Designing a minibinder against a DUF5655 domain-containing protein

The binder covers a patch of beta strands and flanking loops, where nonpolar and polar side chains lie alongside lysines and arginines. This surface belongs to a DUF5655 domain-containing protein from Bacillota, and the sequence shown may be one domain of it.

Target sequence: MNRPEHYESDLLFYFDGKPREFSLYQRLFESMEQAFPDASVKVQKSQISFYCPKLFAAASIPVRRKKDWPRECLLVTFGLERQVISPRIAVAVEPYPNRWTHHVVVSQPEEIDGELLDWLSQAYQFCQIKGSRR

The starting design is a helical minibinder of 92 residues: SPEERELRRAGASLLAQHNEVEKQFFEALRKGGGILSLRQLRQFQIAMLTIQFDFDQFQGPEEADRVFNPFWFSDDAALRAAEAAGVTDDDQ

The two are predicted to dock like this:
């Protein structure tokens, strides 16, 4: 996976004081790197973003106060042309036609599984089709 | 080109959505006497994350970083909003 020059230091800053969330991210990143070796990663202010060549997925730390979410979790975001219906999808919104943005809450390493990676793979394939239009 | 016009139209639409969510946030804060629930704060943060994700797809990460204030995405966002409005912890 293609990484910017300051990737590791930017990650340490992003996850400062959040070792559980960082451990979840490292597990996610291992799976992402194996599945999408040609993708690029960027640490932004709001999220850690994955591109190939357009944004297809992101990981972020949600607002700390969530009644029905685990306190220590990772929010995994991906975009598809259609809505995925699953109890694992915490939020799904269509802010622009045919662009469904999904958010999945991940609190255990075991939740980075075949189902999640299948959704991320679909988002990757969708982004590749959209990439041909630029 | 048609593709460039579509990218600009999508970017403008998502920027307008960002601006509307920001307006709704401050209106809700004002109407609540400076008090928002953590559920409301989370809903606004999720809305901004969603709009930013789609905006980045059309405009790229550099423009997204310029448009979207880190206020929406830090642990301090809820605390700073509460302090500015005099709102206490969500134990309420």

All structures and outcomes here are computed rather than measured, so each statement about binding is a prediction drawn from a modelled interface. In each round, one mutation is made in the best design so far, and the variant is compared with that design.

Round 1. Problem: How does p.Asp54Val, in the binder's second helix, affect predicted binding? Solution: It is predicted to boost binding and is carried forward. Asp54 lies against target Pro95 and hydrogen-bonds to target Thr101; valine gives up that bond but touches both Pro95 and target Arg99. Binder Leu41 and Gln45 also gain contacts along the target loop from Ile61 to Val63, while binder Phe53 loses target Ala58. A nonpolar side chain probably suits the proline ring better than a carboxylate, which is costly to shield from water.

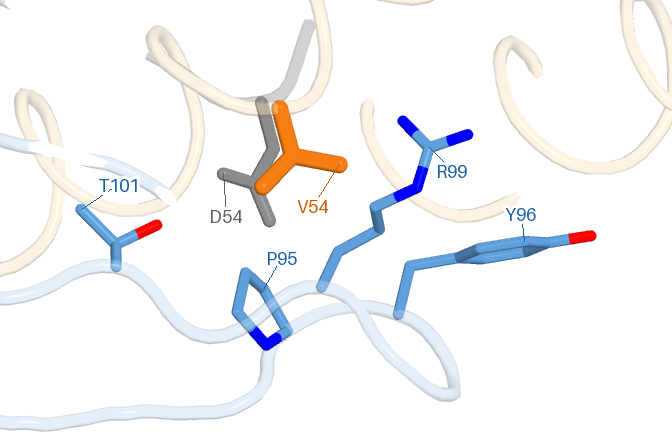
Close-up of p.Asp54Val, with the old side chain in gray, the new one in orange, and target Pro95, Tyr96, Arg99 and Thr101 in blue. The close-ups each come from a single predicted structure, whose polar contacts are dashed; the description keeps to bonds found in a majority of the models.

Round 2. Problem: What follows from p.Arg9Leu in the binder's first helix? Solution: The variant ranks about the same, so Arg9 stays. The arginine only grazes target Tyr96, and leucine finds no lasting partner on the target. There seems to be little to gain or lose at this fringe of the interface.

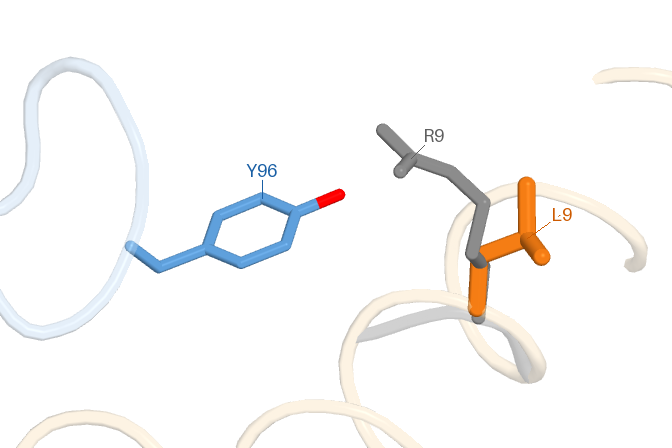
The p.Arg9Leu mutation beside target Tyr96.

Round 3. Problem: Where does p.Phe58Met, in the second helix, rank? Solution: It comes out roughly level with the best design so far and is not kept. Both side chains rest against target Tyr96 and Arg99, which suggests that flexible methionine can cover the same surface as the aromatic ring.

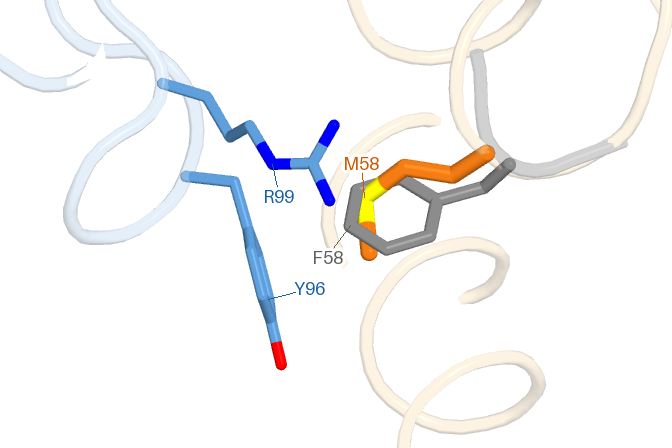
The p.Phe58Met mutation with target Tyr96 and Arg99.

Round 4. Problem: What does adding a hydroxyl through p.Phe53Tyr do in the second helix? Solution: Expected affinity is essentially unchanged, and Phe53 remains. Its ring sits on a broad patch formed by target Leu55, Phe56, Ala57, Thr77, Phe78, Gly79 and Thr101. Tyrosine keeps these contacts and adds hydrogen bonds to the backbone of Phe56 and Gly79, while binder Asp65 loses its bond to target Gln44. The new bonds may only repay that loss and the cost of taking a hydroxyl out of water.

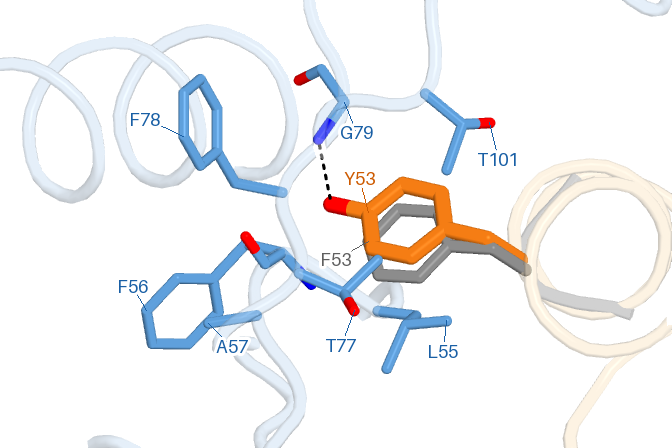
The p.Phe53Tyr mutation among target Leu55, Phe56, Ala57, Thr77, Phe78, Gly79 and Thr101.

Round 5. Problem: How does p.Phe53Thr fare at the same position? Solution: It is predicted to diminish binding and is discarded. Threonine holds none of phenylalanine's contacts steadily, and the binder settles on the target in a different arrangement. The short, polar side chain is probably unable to fill the space over the target's strands, leaving the helix without an anchor.

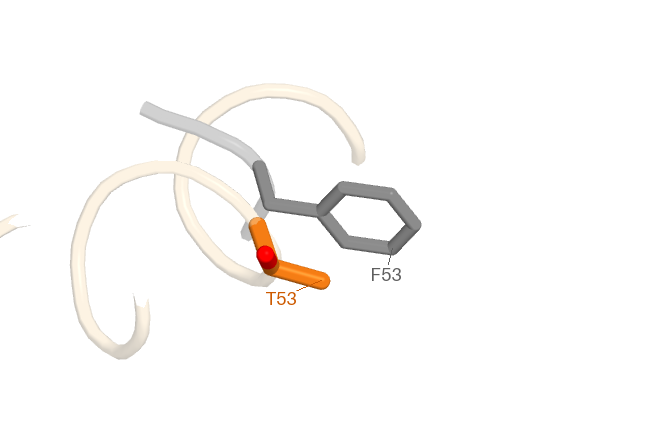
The p.Phe53Thr mutation, with the old binder superimposed on the new pose and no target residue near enough to draw.

Round 6. Problem: What is the effect of p.Leu38Tyr, earlier in the second helix? Solution: The ranking hardly moves, and Leu38 is retained. Leucine leans on target Arg65, whereas tyrosine meets target Val63. Exchanging one partner for another on the same loop appears to be an even trade.

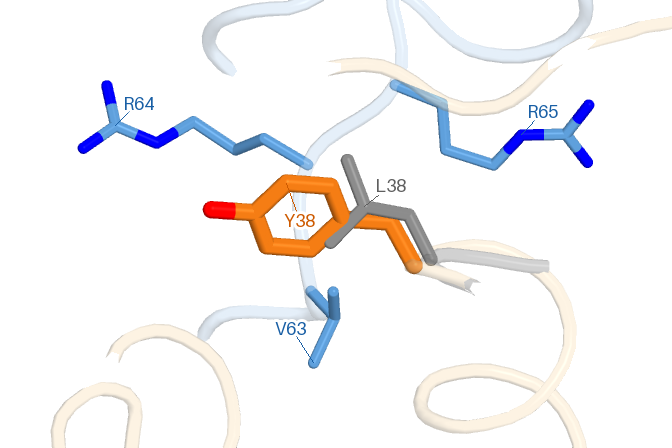
The p.Leu38Tyr mutation next to target Val63, Arg64 and Arg65.

Round 7. Problem: Does p.Gln57Met in the second helix alter expected affinity? Solution: Not appreciably, so Gln57 stays. Glutamine touches target Leu55 and hydrogen-bonds to its backbone and to target Arg99. Methionine instead lies against target Arg99 and Phe126, and binder Arg42 picks up packing with target Val63. The added packing may compensate for the missing hydrogen bonds.

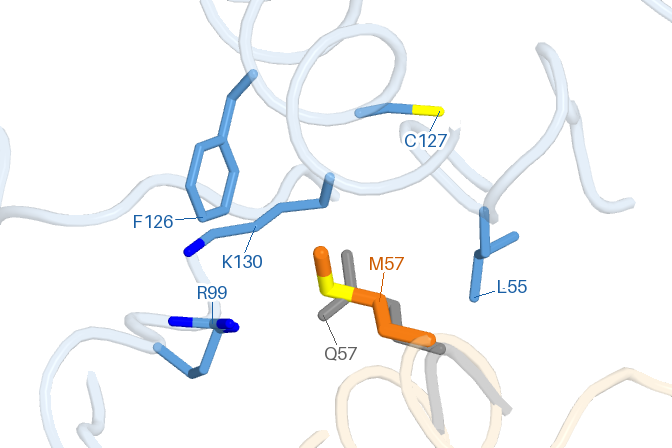
The p.Gln57Met mutation with target Leu55, Arg99, Phe126, Cys127 and Lys130.

Round 8. Problem: How does the design respond to p.Pro70Ile in its third helix? Solution: It ranks much as before, and the mutation is set aside. Pro70 touches target Lys45, while isoleucine has no consistent contact with the target. That contact may be worth little, or removing a proline from a helix may offset its loss.

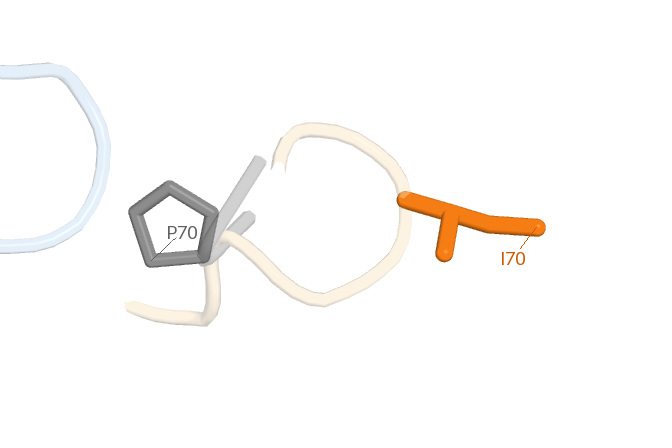
The p.Pro70Ile mutation, with the old binder overlaid on the new pose and no target residue within drawing range.

Round 9. Problem: What comes of swapping isomers with p.Ile46Leu in the second helix? Solution: Predicted binding holds steady, and Ile46 remains. Isoleucine contacts target Val91, whereas leucine reaches target Trp69 and His103. This part of the surface seems to offer comparable packing to either branched hydrocarbon.

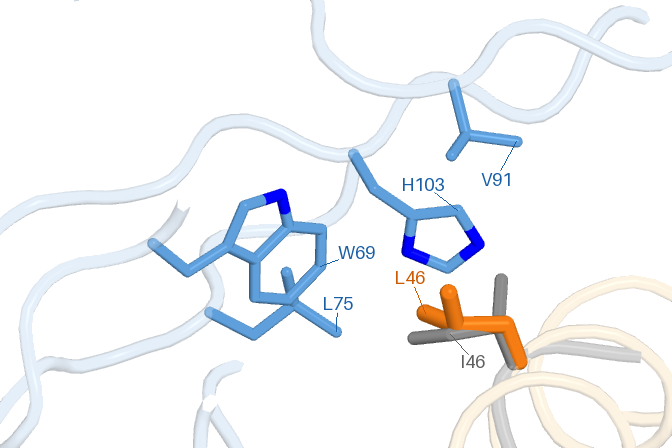
The p.Ile46Leu mutation among target Trp69, Leu75, Val91 and His103.

Round 10. Problem: How does p.Val54Ile compare with the valine adopted in round 1? Solution: The two rank about equally, so Val54 stays. Both rest on target Pro95 and Arg99, although with isoleucine binder Thr50 loses its contact with Pro95. The tie fits a preference for a nonpolar side chain here, with no evident benefit from an extra carbon.

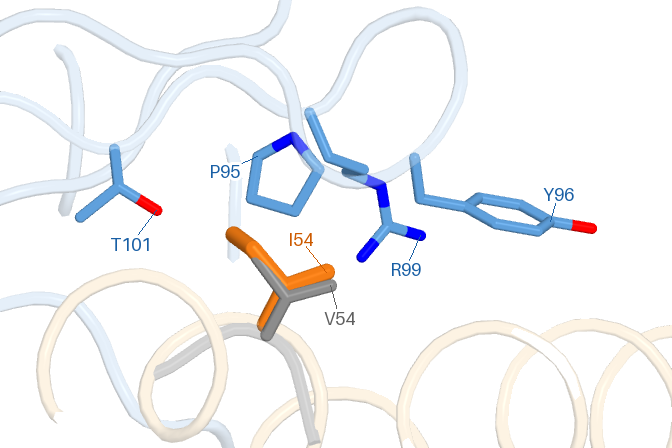
The p.Val54Ile mutation with target Pro95, Tyr96, Arg99 and Thr101.

Round 11. Problem: Where does p.Phe53Leu, in the second helix, place the design? Solution: It lands about level with the best design so far, which keeps Phe53. Leucine still reaches target Leu55, Thr77, Phe78, Gly79 and Thr101, but not Phe56 or Ala57. The binder shifts: its Leu49 moves from target Ser46 to Ala58 and Thr77, and its hydrogen bonds to target Ser46 and Tyr51 disappear. Taken with tyrosine and threonine, this suggests that position 53 needs hydrophobic bulk, though not necessarily a ring.

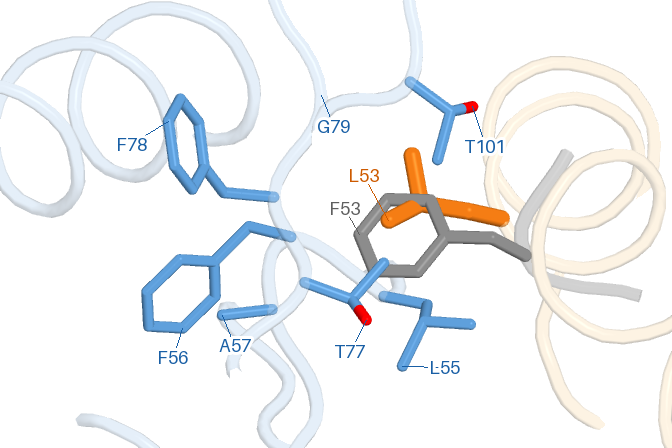
The p.Phe53Leu mutation among target Leu55, Phe56, Ala57, Thr77, Phe78, Gly79 and Thr101.

Round 12. Problem: What does the charge reversal p.Arg42Glu do in the second helix? Solution: It leaves expected affinity about where it was and is not adopted. Binder Arg42 hydrogen-bonds to the backbone of target Val63 and lies against target Trp69. Glutamate loses the bond, keeps Trp69 and touches target Arg64. A negative charge might seem suited to this basic loop, but no salt bridge appears.

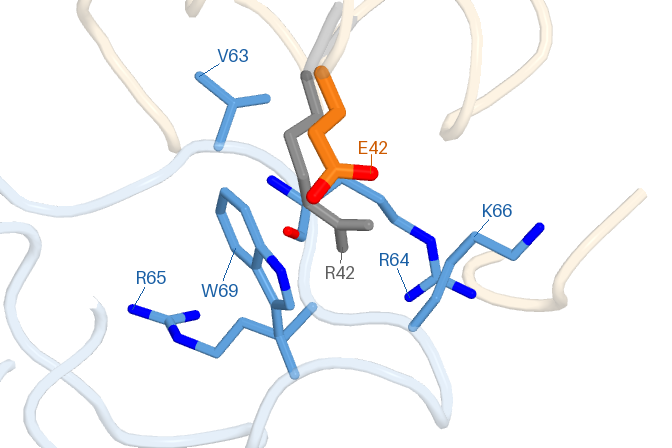
The p.Arg42Glu mutation beside target Val63, Arg64, Arg65, Lys66 and Trp69.

Round 13. Problem: What about p.Arg42Val at the same site? Solution: This variant also ranks about the same, and Arg42 stays. Valine cannot make the side-chain bond to target Val63, but it retains target Trp69 and meets target Lys66; binder Leu49 loses touch with target Ser46. Arginine's hydrogen bond therefore looks dispensable.

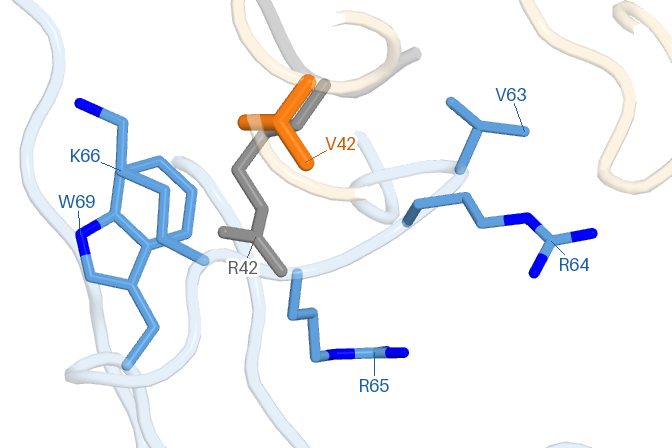
The p.Arg42Val mutation beside target Val63, Arg64, Arg65, Lys66 and Trp69.

Round 14. Problem: How does p.Asp75Phe fare in the third helix? Solution: It is expected to enhance affinity and joins Val54 in the best design so far. Asp75 pairs with target Lys18 in the starting design but has no stable target contact once Val54 is present. Phenylalanine settles against target Val63, as does binder Arg42, and binder Trp72 gains packing with target Lys45 and a hydrogen bond to target Ser46. Binder Gln57 loses its bond to target Arg99, and binder Pro70 leaves Lys45. The benefit plausibly comes from covering the hydrophobic Val63, perhaps helped by the new tryptophan contacts.

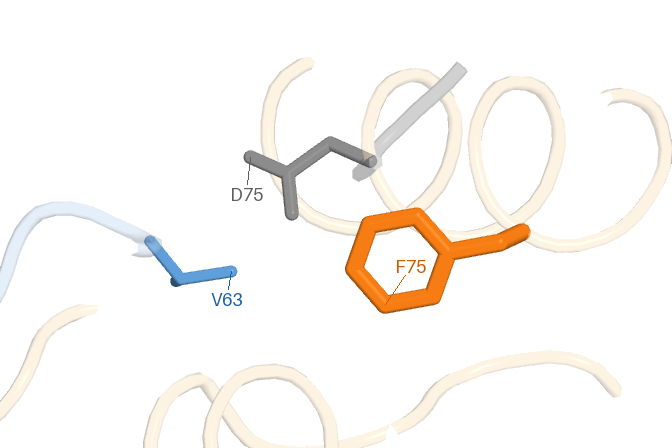
The p.Asp75Phe mutation near target Val63, with the old binder superimposed on the new pose.

Round 15. Problem: With Phe75 in place, what does p.Arg42Gln do in the second helix? Solution: Predicted binding is little changed, so Arg42 is kept. Glutamine preserves the backbone bond to target Val63 and the packing against Val63 and Trp69. It removes a positive charge close to target Arg65, but binder positions 38 and 42 both lose contact with that residue, and binder Leu79 leaves Val63. Reduced repulsion may balance reduced packing.

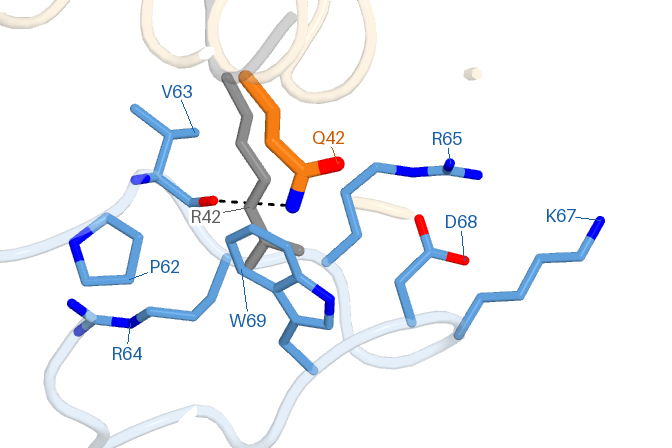
The p.Arg42Gln mutation along the target loop that includes Val63, Arg64, Arg65 and Trp69.

Round 16. Problem: How does p.Pro61Phe in the third helix rank? Solution: It roughly ties and is not carried forward. Proline touches target Tyr51, and phenylalanine extends that contact to target Lys42 and Gln44. Binder Asp76 gains packing with target Lys45, but binder Asp65 loses its salt bridge to target Lys42, which may cancel the value of the wider coverage.

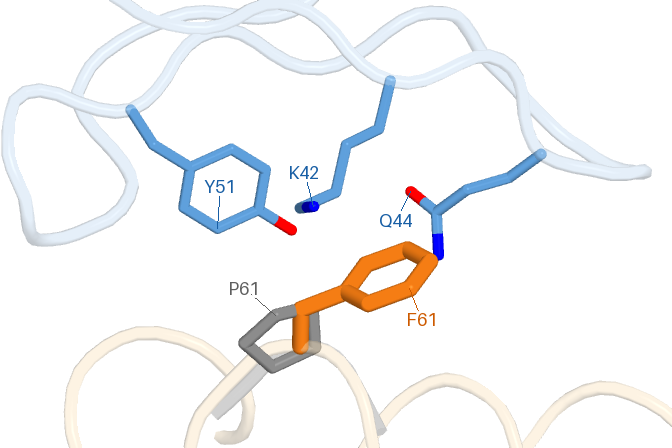
The p.Pro61Phe mutation with target Lys42, Gln44 and Tyr51.

Round 17. Problem: What results from p.Trp72Gln, also in the third helix? Solution: No clear change in affinity is predicted, and Trp72 remains. Both residues lie against target Lys45 and Ser46, though glutamine lacks the hydrogen bond to Ser46. Binder Asp76 loses its salt bridge to Lys45, while binder Asn69 and Phe53 gain contacts with target Lys45 and Ala58, respectively. The tie suggests that tryptophan's ring and hydrogen bond are not the main source of the gain in round 14.

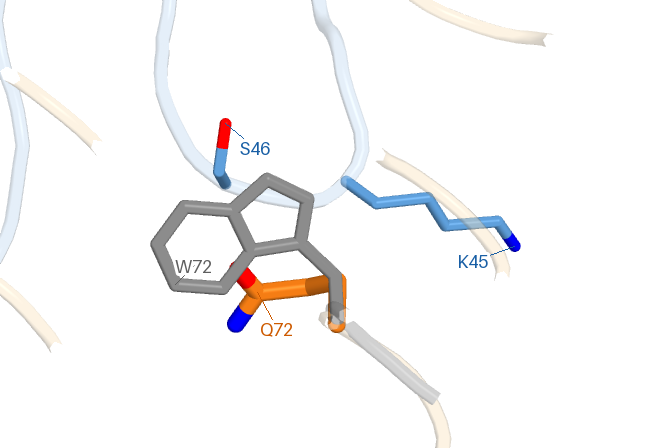
The p.Trp72Gln mutation next to target Lys45 and Ser46.

Round 18. Problem: What happens when p.Phe58Asp puts a charge into the second helix? Solution: The design ranks about the same, and Phe58 stays. Packing against target Tyr96 and Arg99 gives way to a salt bridge with Arg99. Binder Leu14 moves from target Pro95 to Tyr96, binder Asp56 bonds to target Gln44, and binder Gln57 trades packing with target Leu55 for a bond to Arg99. Arginine offers both a hydrocarbon stem and a charged tip, which may explain why phenylalanine, methionine and aspartate all serve here.

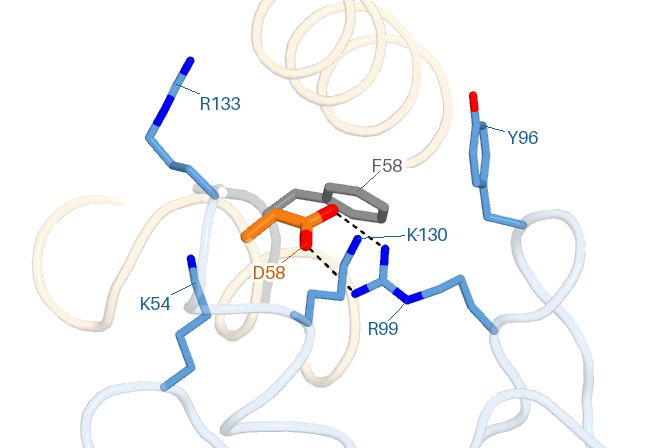
The p.Phe58Asp mutation with target Lys54, Tyr96, Arg99, Lys130 and Arg133.

The best design overall carries p.Asp54Val and p.Asp75Phe. It ranks far higher than the starting design, and its interface is predicted with confidence.

Final sequence: SPEERELRRAGASLLAQHNEVEKQFFEALRKGGGILSLRQLRQFQIAMLTIQFVFDQFQGPEEADRVFNPFWFSFDAALRAAEAAGVTDDDQ

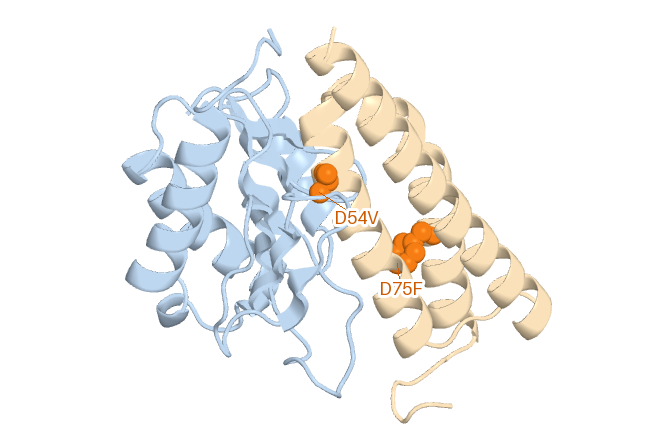
The whole final complex, with the target in pale blue, the binder in pale orange, and binder Val54 and Phe75 as orange spheres.

The predictions favor a binder whose second helix carries the interface, with a bulky, largely hydrophobic side chain at position 53 over the target strands around Thr77 and Gly79. Phenylalanine, tyrosine and leucine all fit there. They also favor valine or isoleucine at position 54, beside target Pro95, and phenylalanine at position 75, against target Val63. In the final model, binder Gln45 bonds to the backbone of target Ile61 and Val63, binder Thr50 to target Thr101 and His103, and binder Asp56 to target Tyr51, while the first helix covers target Pro95 and Tyr96. No round tests those contacts directly.

Binder positions 42 and 58 accept quite different chemistries, although every variant tried keeps a contact with target Trp69 and Arg99, respectively. Positions 9, 38, 46, 57, 61, 70 and 72 each tolerate the one alternative tried. The predictions argue against a small polar residue such as threonine at 53 and against aspartate at 54 or 75, and they give no reason to assume that an extra hydrogen bond or a wider contact will raise a design's rank by itself.